Design review of a nanobody against a Phaeobacter DUF1330 domain-containing protein

The starting design is a 115-residue nanobody that sits across a helical stretch and the neighbouring strands of its target, a DUF1330 domain-containing protein from Phaeobacter. All structures here are computed, and every statement about binding comes from a prediction, not a measurement.

Target sequence: MVYAYVNLPITNPDSFAAYREKAGAALAKHGVRVVTSSPQQRVIEGSRDETGVGVILEFDSTEAALGWINDEELKEVHGLRQAAGNGAITLLG

Starting design: QLQLVESGGGLVQAGGSMRLSCAASRNIADDQMGWHRQAPGKQRELVAKILYDNITYADSVKGRFTISRDNTKNTVYLQMNSLKVEDTAVYYCAAFDFSDFDTYWGQGTQVTVSS

Computed backbone of the complex, before any changes:
């Protein structure tokens, strides 16, 4: 199993709202699971310019993670997430 | 806020069966739903979770437990068969809500398996 950290500060609420409607099905298509989440993260050491939604995702493998992020049928869903804020997804594995 | 209420726990003999229910305060068809348990003196552990057609079980319960849901009743179930004494725990329902990206927990229901 491998994990990813999603940091998503929300600066475009309409894009995030559209993303939320599609996110679950997109995750399910690739067997991606939510481990834990916070609607508003807190920095407990150091500094960050932008924070917001934080999620830990679980994948069966690195191949599954790349399959999810690179899926052509999910380009719109990924685009909505990317437009929702200046975020990042970091694969820990 | 999403509210979850577990029911169906109680005392059962080893080898027996029990079904837990988790009633949600709204439609849960698009949520990730799950069951966790916590035995005395141990950390809470995942038992099962479901998101659409994707189901995951802990290795210790595979083949014995089945998670399912009835979206018309906003309810998630845990069917527990071939129960063992080590299945004794408080069982918690959990939901990840995609509308606010937060996780919600029920208060738990006690399951006690006697030999």
């Amino acid at each position: 199993m491998v994990y990813a950290y999603v940091n998503l500060p929300i600066t475009n609420p309409d894009s995030f709202a559209a993303y939320r409607e599609k996110a679950g099905a997109a995750l399910a298509k690739h067997g991606v699971r939510v481990v834990t989440s916070s609607p508003q993260q807190r920095v407990i050491e150091g500094s960050r310019d932008e924070t917001g939604v934080g999620v830990i995702l679980e994948f069966d493998s690195t191949e599954a993670a790349l399959g999810w992020i690179n899926d052509e049928e999910l380009k719109e869903v990924h685009g909505l997430r990317q437009a929702a804020g200046n975020g990042a997804i970091t694969l820990l594995g | 806020q999403l509210q979850l209420v577990e029911s169906g726990g109680g005392l059962v003999q080893a080898g027996g069966s029990m079904r837990l229910s988790c009633a949600a305060s709204r439609n849960i068809a698009d949520d990730q739903m799950g069951w966790h348990r916590q035995a005395p003196g141990k950390q809470r552990e995942l038992v099962a979770k479901i998101l659409y057609d994707n189901i995951t079980y802990a290795d210790s319960v595979k083949g014995r437990f089945t998670i399912s849901r009835d979206n018309t009743k906003n309810t998630v179930y845990l069917q527990m068969n071939s129960l063992k004494v080590e299945d004794t725990a408080v069982y918690y329902c959990a939901a990840f809500d995609f509308s606010d990206f937060d996780t919600y927990w029920g208060q738990g229901t006690q399951v006690t398996v006697s030999s």

Numbering is sequential along each chain, not by an antibody scheme. In the binder's CDR1, Gln32 hydrogen-bonds to the backbone of target Val34. In CDR2, Leu51, Tyr52 and Asn54 cover the small helical residues Gly24, Ala25 and Ala28 of the target, while Lys49 and Thr56 meet target Arg33. CDR3 supplies Phe96, Phe98 and Phe101, which together span the helix and strands. Each trial modifies the best design so far, called the current lead.

Trial 1 makes p.Leu51Asp, replacing a leucine that rests on target Gly24 and Ala28. The variant is predicted to bind far worse. It has no reliable placement on the target, plausibly because a carboxylate would shed water against this nonpolar patch without gaining a charged partner.

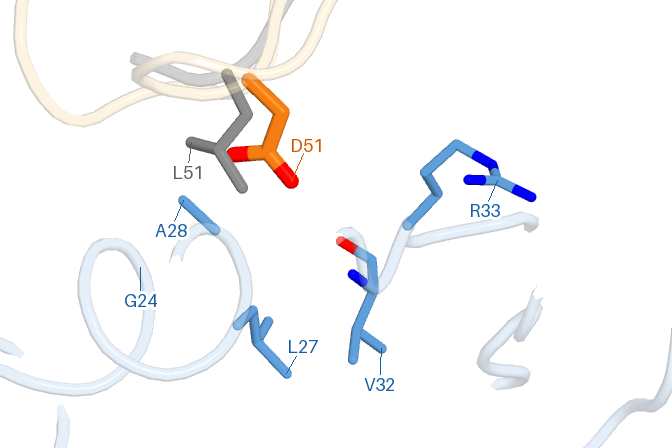
p.Leu51Asp overlaid on the earlier pose near target Gly24 and Ala28, with the old side chain gray, the new one orange and target residues blue. Here and below, any dashes link polar atoms that lie close in one sampled model; the text counts only contacts that most of the models share.

In trial 2, p.Phe98Ile changes the ring lying against target Ala23, Gly24 and Leu27. The modelled interface deteriorates sharply, and the binding position becomes uncertain. A shorter, branched side chain probably cannot cover this shallow helix surface as a flat ring does.

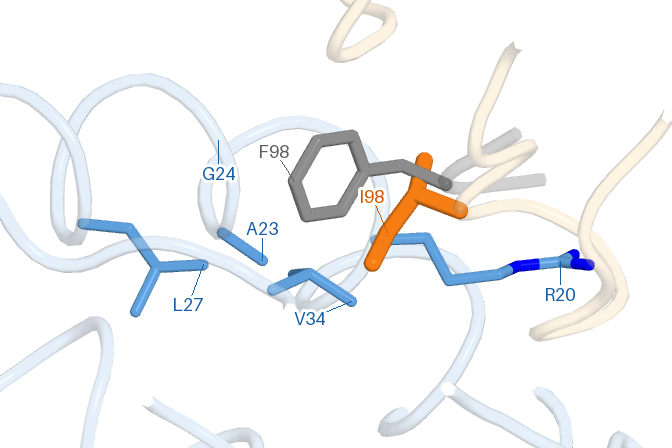
p.Phe98Ile superimposed on the earlier pose, beside target Ala23, Gly24 and Leu27.

Trial 3 tests p.Gln32Trp, where the glutamine both touches target Val34 and bonds to its backbone. By the model, binding is much less likely. No dependable pose emerges; the bulky indole may be unable to reproduce the amide's hydrogen bond in the space available.

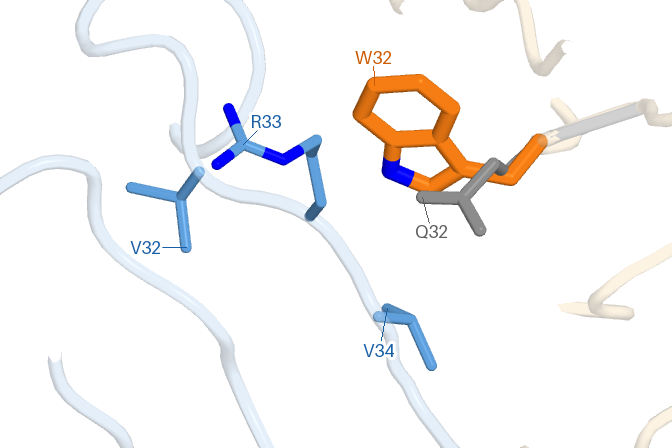
p.Gln32Trp laid onto the earlier pose, with target Val32, Arg33 and Val34.

Trial 4 combines p.Gln32Tyr, p.Lys49Trp and p.Thr56Trp. Gln32 holds target Val34, Lys49 and Thr56 lie against target Arg33, and the lysine also forms a salt bridge with target Glu58. Predicted binding is far worse, so the starting design remains the current lead. The model cannot settle on a pose. Three large aromatics may crowd the strand, though their effects cannot be separated.

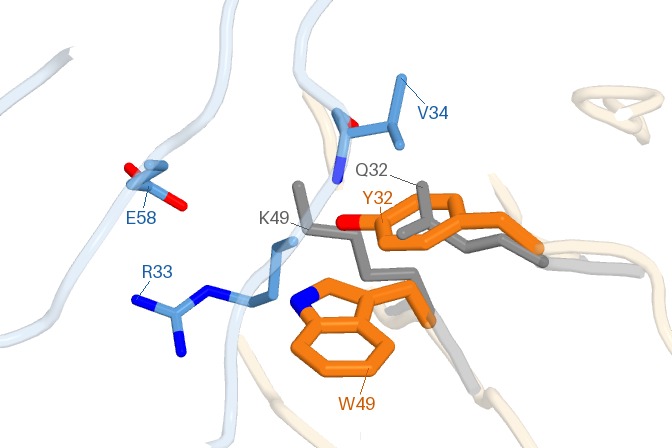
p.Gln32Tyr and p.Lys49Trp overlaid on the earlier pose near target Arg33, Val34 and Glu58.

Trial 5 makes p.Leu51His at the contact with target Gly24 and Ala28. The modelled interface improves, and this variant becomes the current lead. His51 keeps the Gly24 contact and binder Phe98 now reaches target Val34, although Tyr52, Asn54 and Thr56 lose their packing against target Gly24, Ala28 and Arg33, respectively. A flat imidazole may fit well over the backbone that glycine leaves exposed.

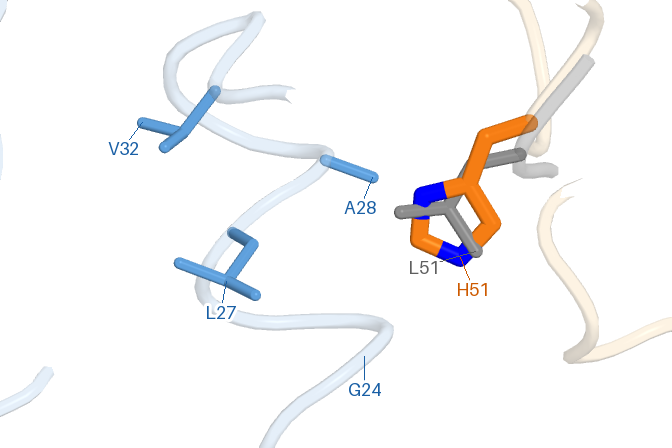
p.Leu51His beside target Gly24, Leu27 and Ala28.

Trial 6 brings together p.Asn54Met, p.Phe96Asn and p.Asp100Trp. Asn54 bonds to the backbone of target Ala28, Phe96 covers target Val34 and Ser37, and Asp100 only grazes target Arg20 and Pro39. This combination is predicted to bind much worse and has no convincing pose. Giving up both an amide hydrogen bond and a hydrophobic contact is a possible cause.

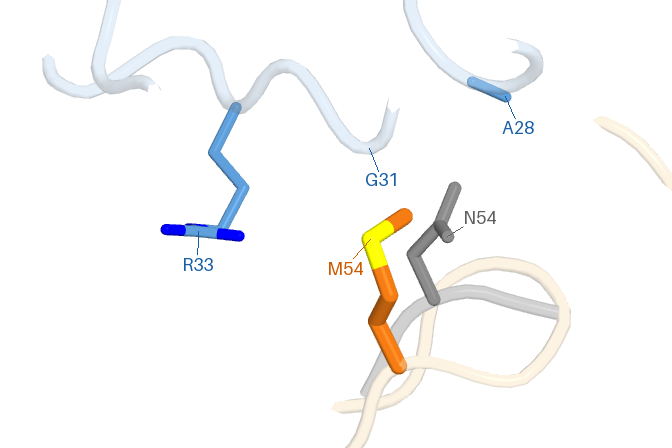
p.Asn54Met with target Ala28, Gly31 and Arg33.

In trial 7, p.His51Gln replaces the ring over target Gly24. The model finds binding far less likely and leaves the nanobody's position unresolved. Glutamine can mimic some of histidine's hydrogen bonding, so the result suggests that shape and packing matter more here than polarity alone.

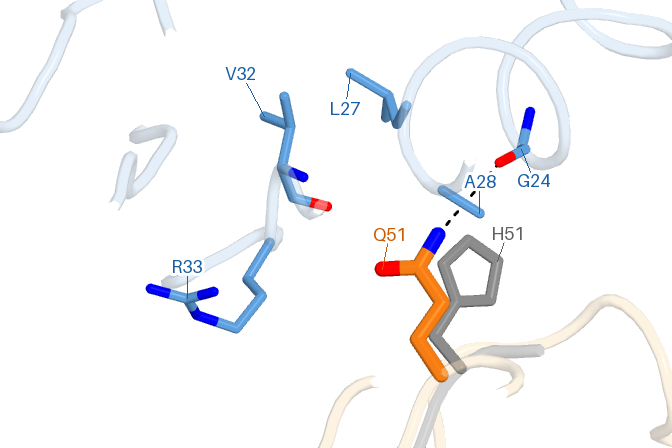
p.His51Gln near target Gly24, Leu27 and Ala28.

Trial 8 applies p.Asn54Ser to the residue bonded to the backbone of target Ala28. The modelled interface deteriorates greatly. Ser54 merely brushes target Ala28 and Gly31, and new packing by His51 on target Ala28 and Thr56 on target Arg33 does not compensate. Serine is probably too short to keep the hydrogen bond.

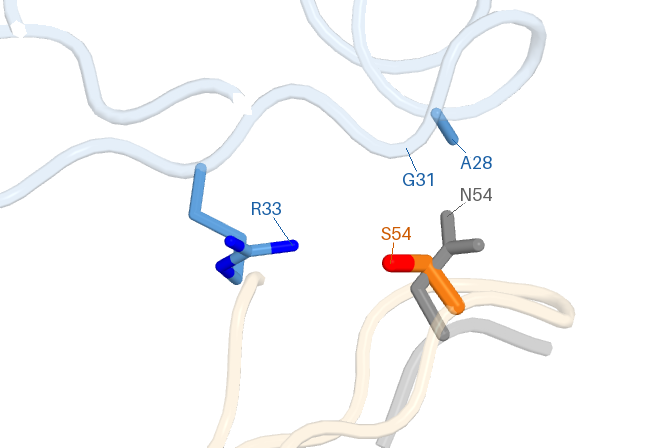
p.Asn54Ser beside target Ala28, Gly31 and Arg33.

Trial 9 introduces p.Gln32Pro at the backbone hydrogen bond to target Val34. The variant is predicted to bind far worse. Pro32 makes no lasting contact, and binder Lys49 and Phe98 also lose their hold on Val34, although His51 gains target Ala28. Proline has no hydrogen-bond donor and may also reshape the loop.

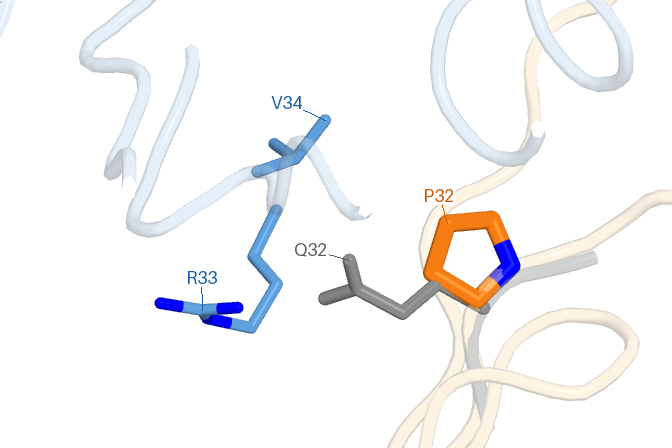
p.Gln32Pro with target Arg33 and Val34.

Trial 10 combines p.Tyr52Phe, p.Asn54Phe and p.Thr56Ile. Tyr52 lies on target Ala25 and Ala28, Asn54 bonds to the latter's backbone, and Thr56 skims target Arg33. Binding becomes much less likely, by the model, with no trustworthy pose. All three substitutions remove polar groups, and trial 8 suggests that losing the Asn54 amide could be enough.

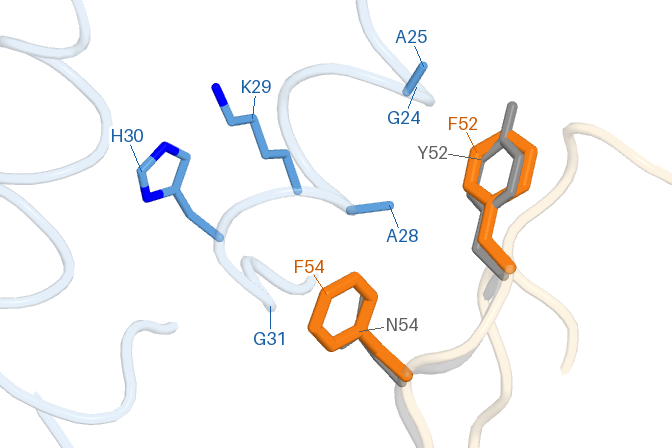
p.Tyr52Phe and p.Asn54Phe near target Ala25, Ala28 and Lys29.

Trial 11 makes p.Lys49Asn, p.Tyr52Leu and p.Asp97Ser. In the current lead, Lys49 bonds to the backbone of target Val34, Tyr52 covers target Ala25 and Ala28, and Asp97 has no consistent target contact. The variant is predicted to bind better, and all three substitutions are carried forward. Asn49 lightly touches target Arg33, Leu52 rests on target Ala28, and Ser97 stays unengaged. Thr56 regains target Arg33, while Phe101 loses its backbone hydrogen bond to target Ser37. Removing a positive charge near Arg33 may help, but the contacts do not clearly explain the gain.

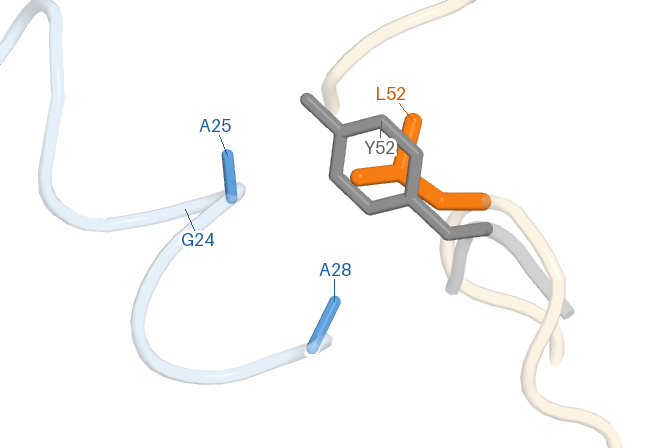
p.Tyr52Leu beside target Gly24, Ala25 and Ala28.

In trial 12, p.Phe101Tyr adds a hydroxyl to the ring nestled among target Phe16, Tyr19, Arg20, Val53 and Val55. Predicted binding is about the same, so the current lead keeps phenylalanine. Tyr101 loses target Tyr19, retains the others and restores the backbone bond to target Ser37. The pocket appears to accept either ring.

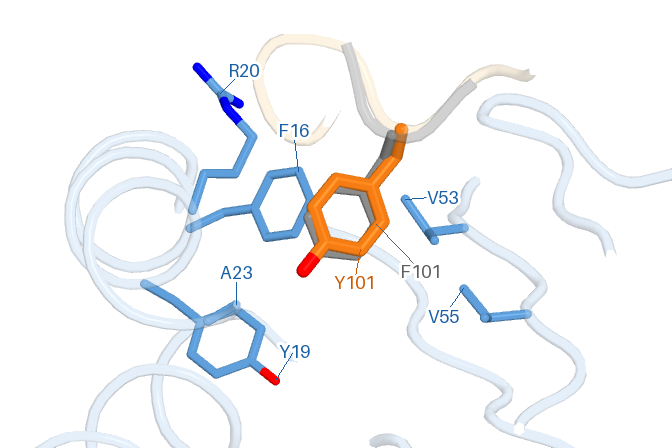
p.Phe101Tyr among target Phe16, Tyr19, Arg20, Val53 and Val55.

Trial 13 tests p.Asp102Gln, where the aspartate lies against target Pro39. The modelled interface is essentially no better or worse, and the substitution is not kept. Gln102 just reaches target Ser37. Thr56 gains a hydrogen bond to target Arg33, and Phe101 gains one to target Ser37 while losing target Val53. These shifts may offset one another.

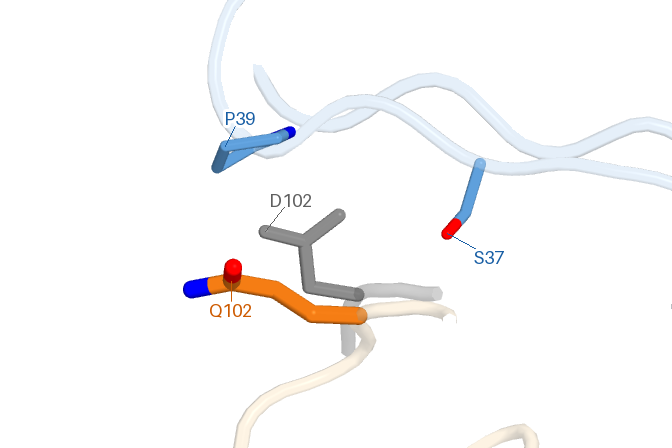
p.Asp102Gln with target Ser37 and Pro39.

Trial 14 combines p.Phe96Leu, p.Ser99Tyr and p.Asp102Met. Phe96 touches target Val34 and Ser37, the Ser99 backbone bonds to target Arg20, and Asp102 meets target Pro39. The modelled interface improves, making this the current lead. Leu96 keeps the Val34 contact, Tyr99 adds packing against Arg20 to the backbone bond, and Met102 rests on Pro39. Binder Leu46 and Asn49 take over from Thr56 against target Arg33. Phe101 recovers its bond to target Ser37 but leaves target Tyr19, and Phe98 leaves target Ala23. Better nonpolar coverage of Arg20 and Pro39 is a plausible reason, though this trial isolates no substitution.

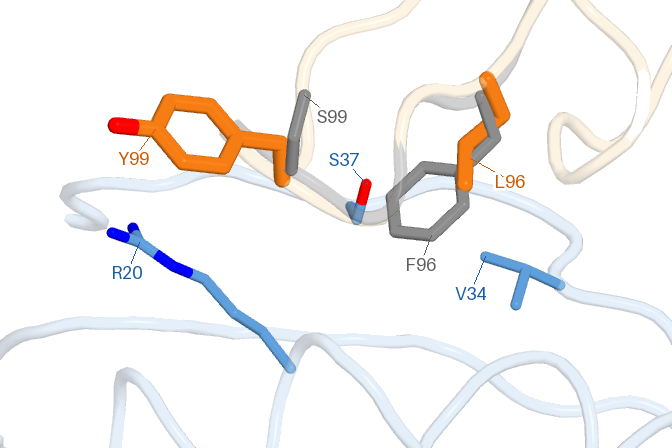
p.Phe96Leu and p.Ser99Tyr near target Arg20, Val34 and Ser37.

Trial 15 makes p.Leu52Ile, p.Asn54Pro and p.Tyr99Gly. Leu52 now touches target Ala25 and Ala28, while Asn54 and Tyr99 pack against and bond to target Ala28 and Arg20, respectively. The variant is predicted to bind far worse and cannot be placed with confidence. Losing the amide and the ring probably contributes, and proline and glycine may alter both loops.

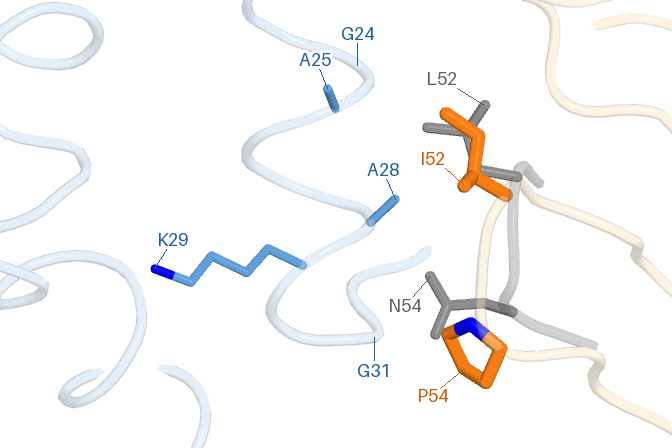
p.Asn54Pro and p.Leu52Ile overlaid on the earlier pose near target Ala25, Ala28 and Lys29.

Trial 16 joins p.Asn49Lys, p.Tyr99Ser and p.Met102Thr, at residues contacting target Arg33, Arg20 and Pro39, respectively. The modelled interface deteriorates markedly. Lys49 bonds to the backbone of target Val34, Ser99 keeps only its backbone bond to Arg20, and Thr102 scarcely reaches target Ser37 and Pro39. Binder Leu46 also loses Arg33. Reduced packing at several sites seems to outweigh the added hydrogen bond.

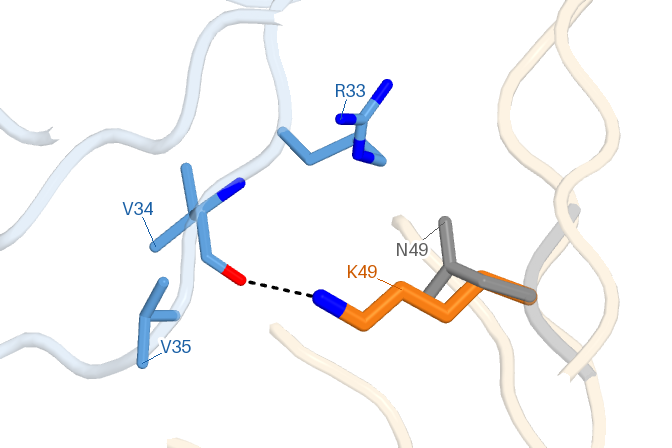
p.Asn49Lys beside target Arg33, Val34 and Val35.

In trial 17, p.Met102Asp alone changes the side chain on target Pro39. By the model, the variant is far less likely to bind. Asp102 still touches the proline, but Phe101 loses packing against target Ser37. This isolates a benefit of methionine in the current lead. Since glutamine was no better than aspartate in an earlier background, the advantage probably comes from nonpolar surface more than from removing charge.

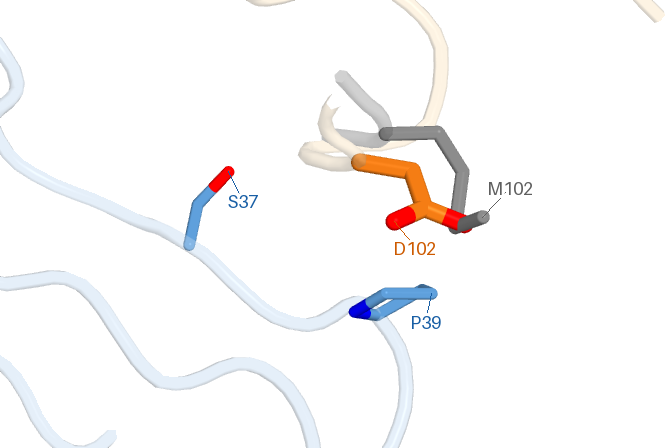
p.Met102Asp with target Ser37 and Pro39.

Trial 18 tests p.His51Phe, p.Leu52Gly and p.Phe98Val. His51 sits over target Gly24, Leu52 over target Ala25 and Ala28, and Phe98 over target Gly24, Leu27 and Val34. Predicted binding is much worse, and no clear pose remains. The two smaller residues probably uncover the helix; the effect of phenylalanine at binder position 51 cannot be judged separately.

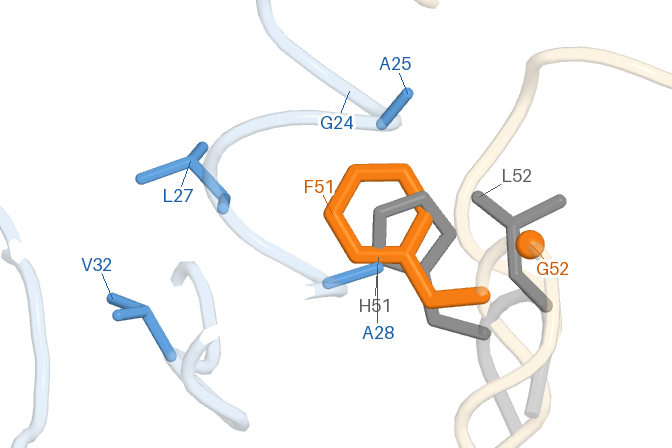
p.His51Phe and p.Leu52Gly near target Gly24, Ala25 and Ala28.

Trial 19 combines p.Asn49Lys, p.Asn54Ser and p.Tyr99Asp, changing the partners of target Arg33, Ala28 and Arg20, respectively. The model makes binding far less likely and offers no reliable arrangement. Serine at binder position 54 was already costly alone, and any attraction between Asp99 and target Arg20 appears insufficient to compensate.

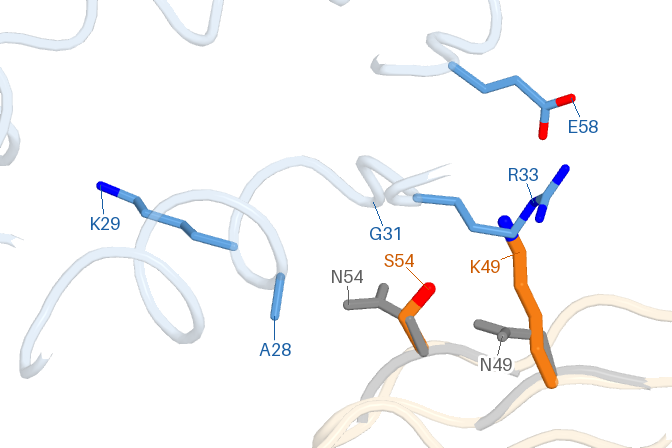
p.Asn54Ser and p.Asn49Lys laid onto the earlier pose, with target Ala28, Arg33 and Glu58.

The best design overall is that of trial 14, which has a confidently modelled interface and is predicted to bind far better than the start. It carries p.Lys49Asn, p.Leu51His, p.Tyr52Leu, p.Phe96Leu, p.Asp97Ser, p.Ser99Tyr and p.Asp102Met.

Final design: QLQLVESGGGLVQAGGSMRLSCAASRNIADDQMGWHRQAPGKQRELVANIHLDNITYADSVKGRFTISRDNTKNTVYLQMNSLKVEDTAVYYCAALSFYDFMTYWGQGTQVTVSS

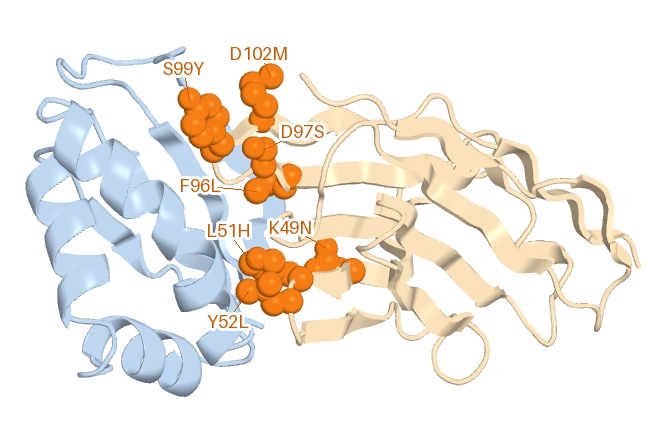
The whole final complex, with the target pale blue, the binder pale orange and side chains that differ from the start as orange spheres.

The predictions favor a binder that grips exposed target backbone with two amides, Gln32 at target Val34 and Asn54 at target Ala28. They favor flat rings over the helix around target Gly24, supplied by His51 and Phe98. Binder position 101 takes either phenylalanine or tyrosine in the pocket formed by target Phe16, Val53 and Val55, and position 102 does best with the long, nonpolar methionine against target Pro39. Binder Asn49, Leu52, Leu96, Ser97 and Tyr99 belong to favorable combinations, but their individual contributions are untested.

The predictions argue against aspartate or glutamine at binder position 51, a smaller branched residue at 98, a return to aspartate at 102, and the replacements tried for the amides at 32 and 54. Added hydrophobic bulk fares poorly in the model wherever it displaces one of those two amides, so the favored designs extend their packing while keeping both hydrogen bonds.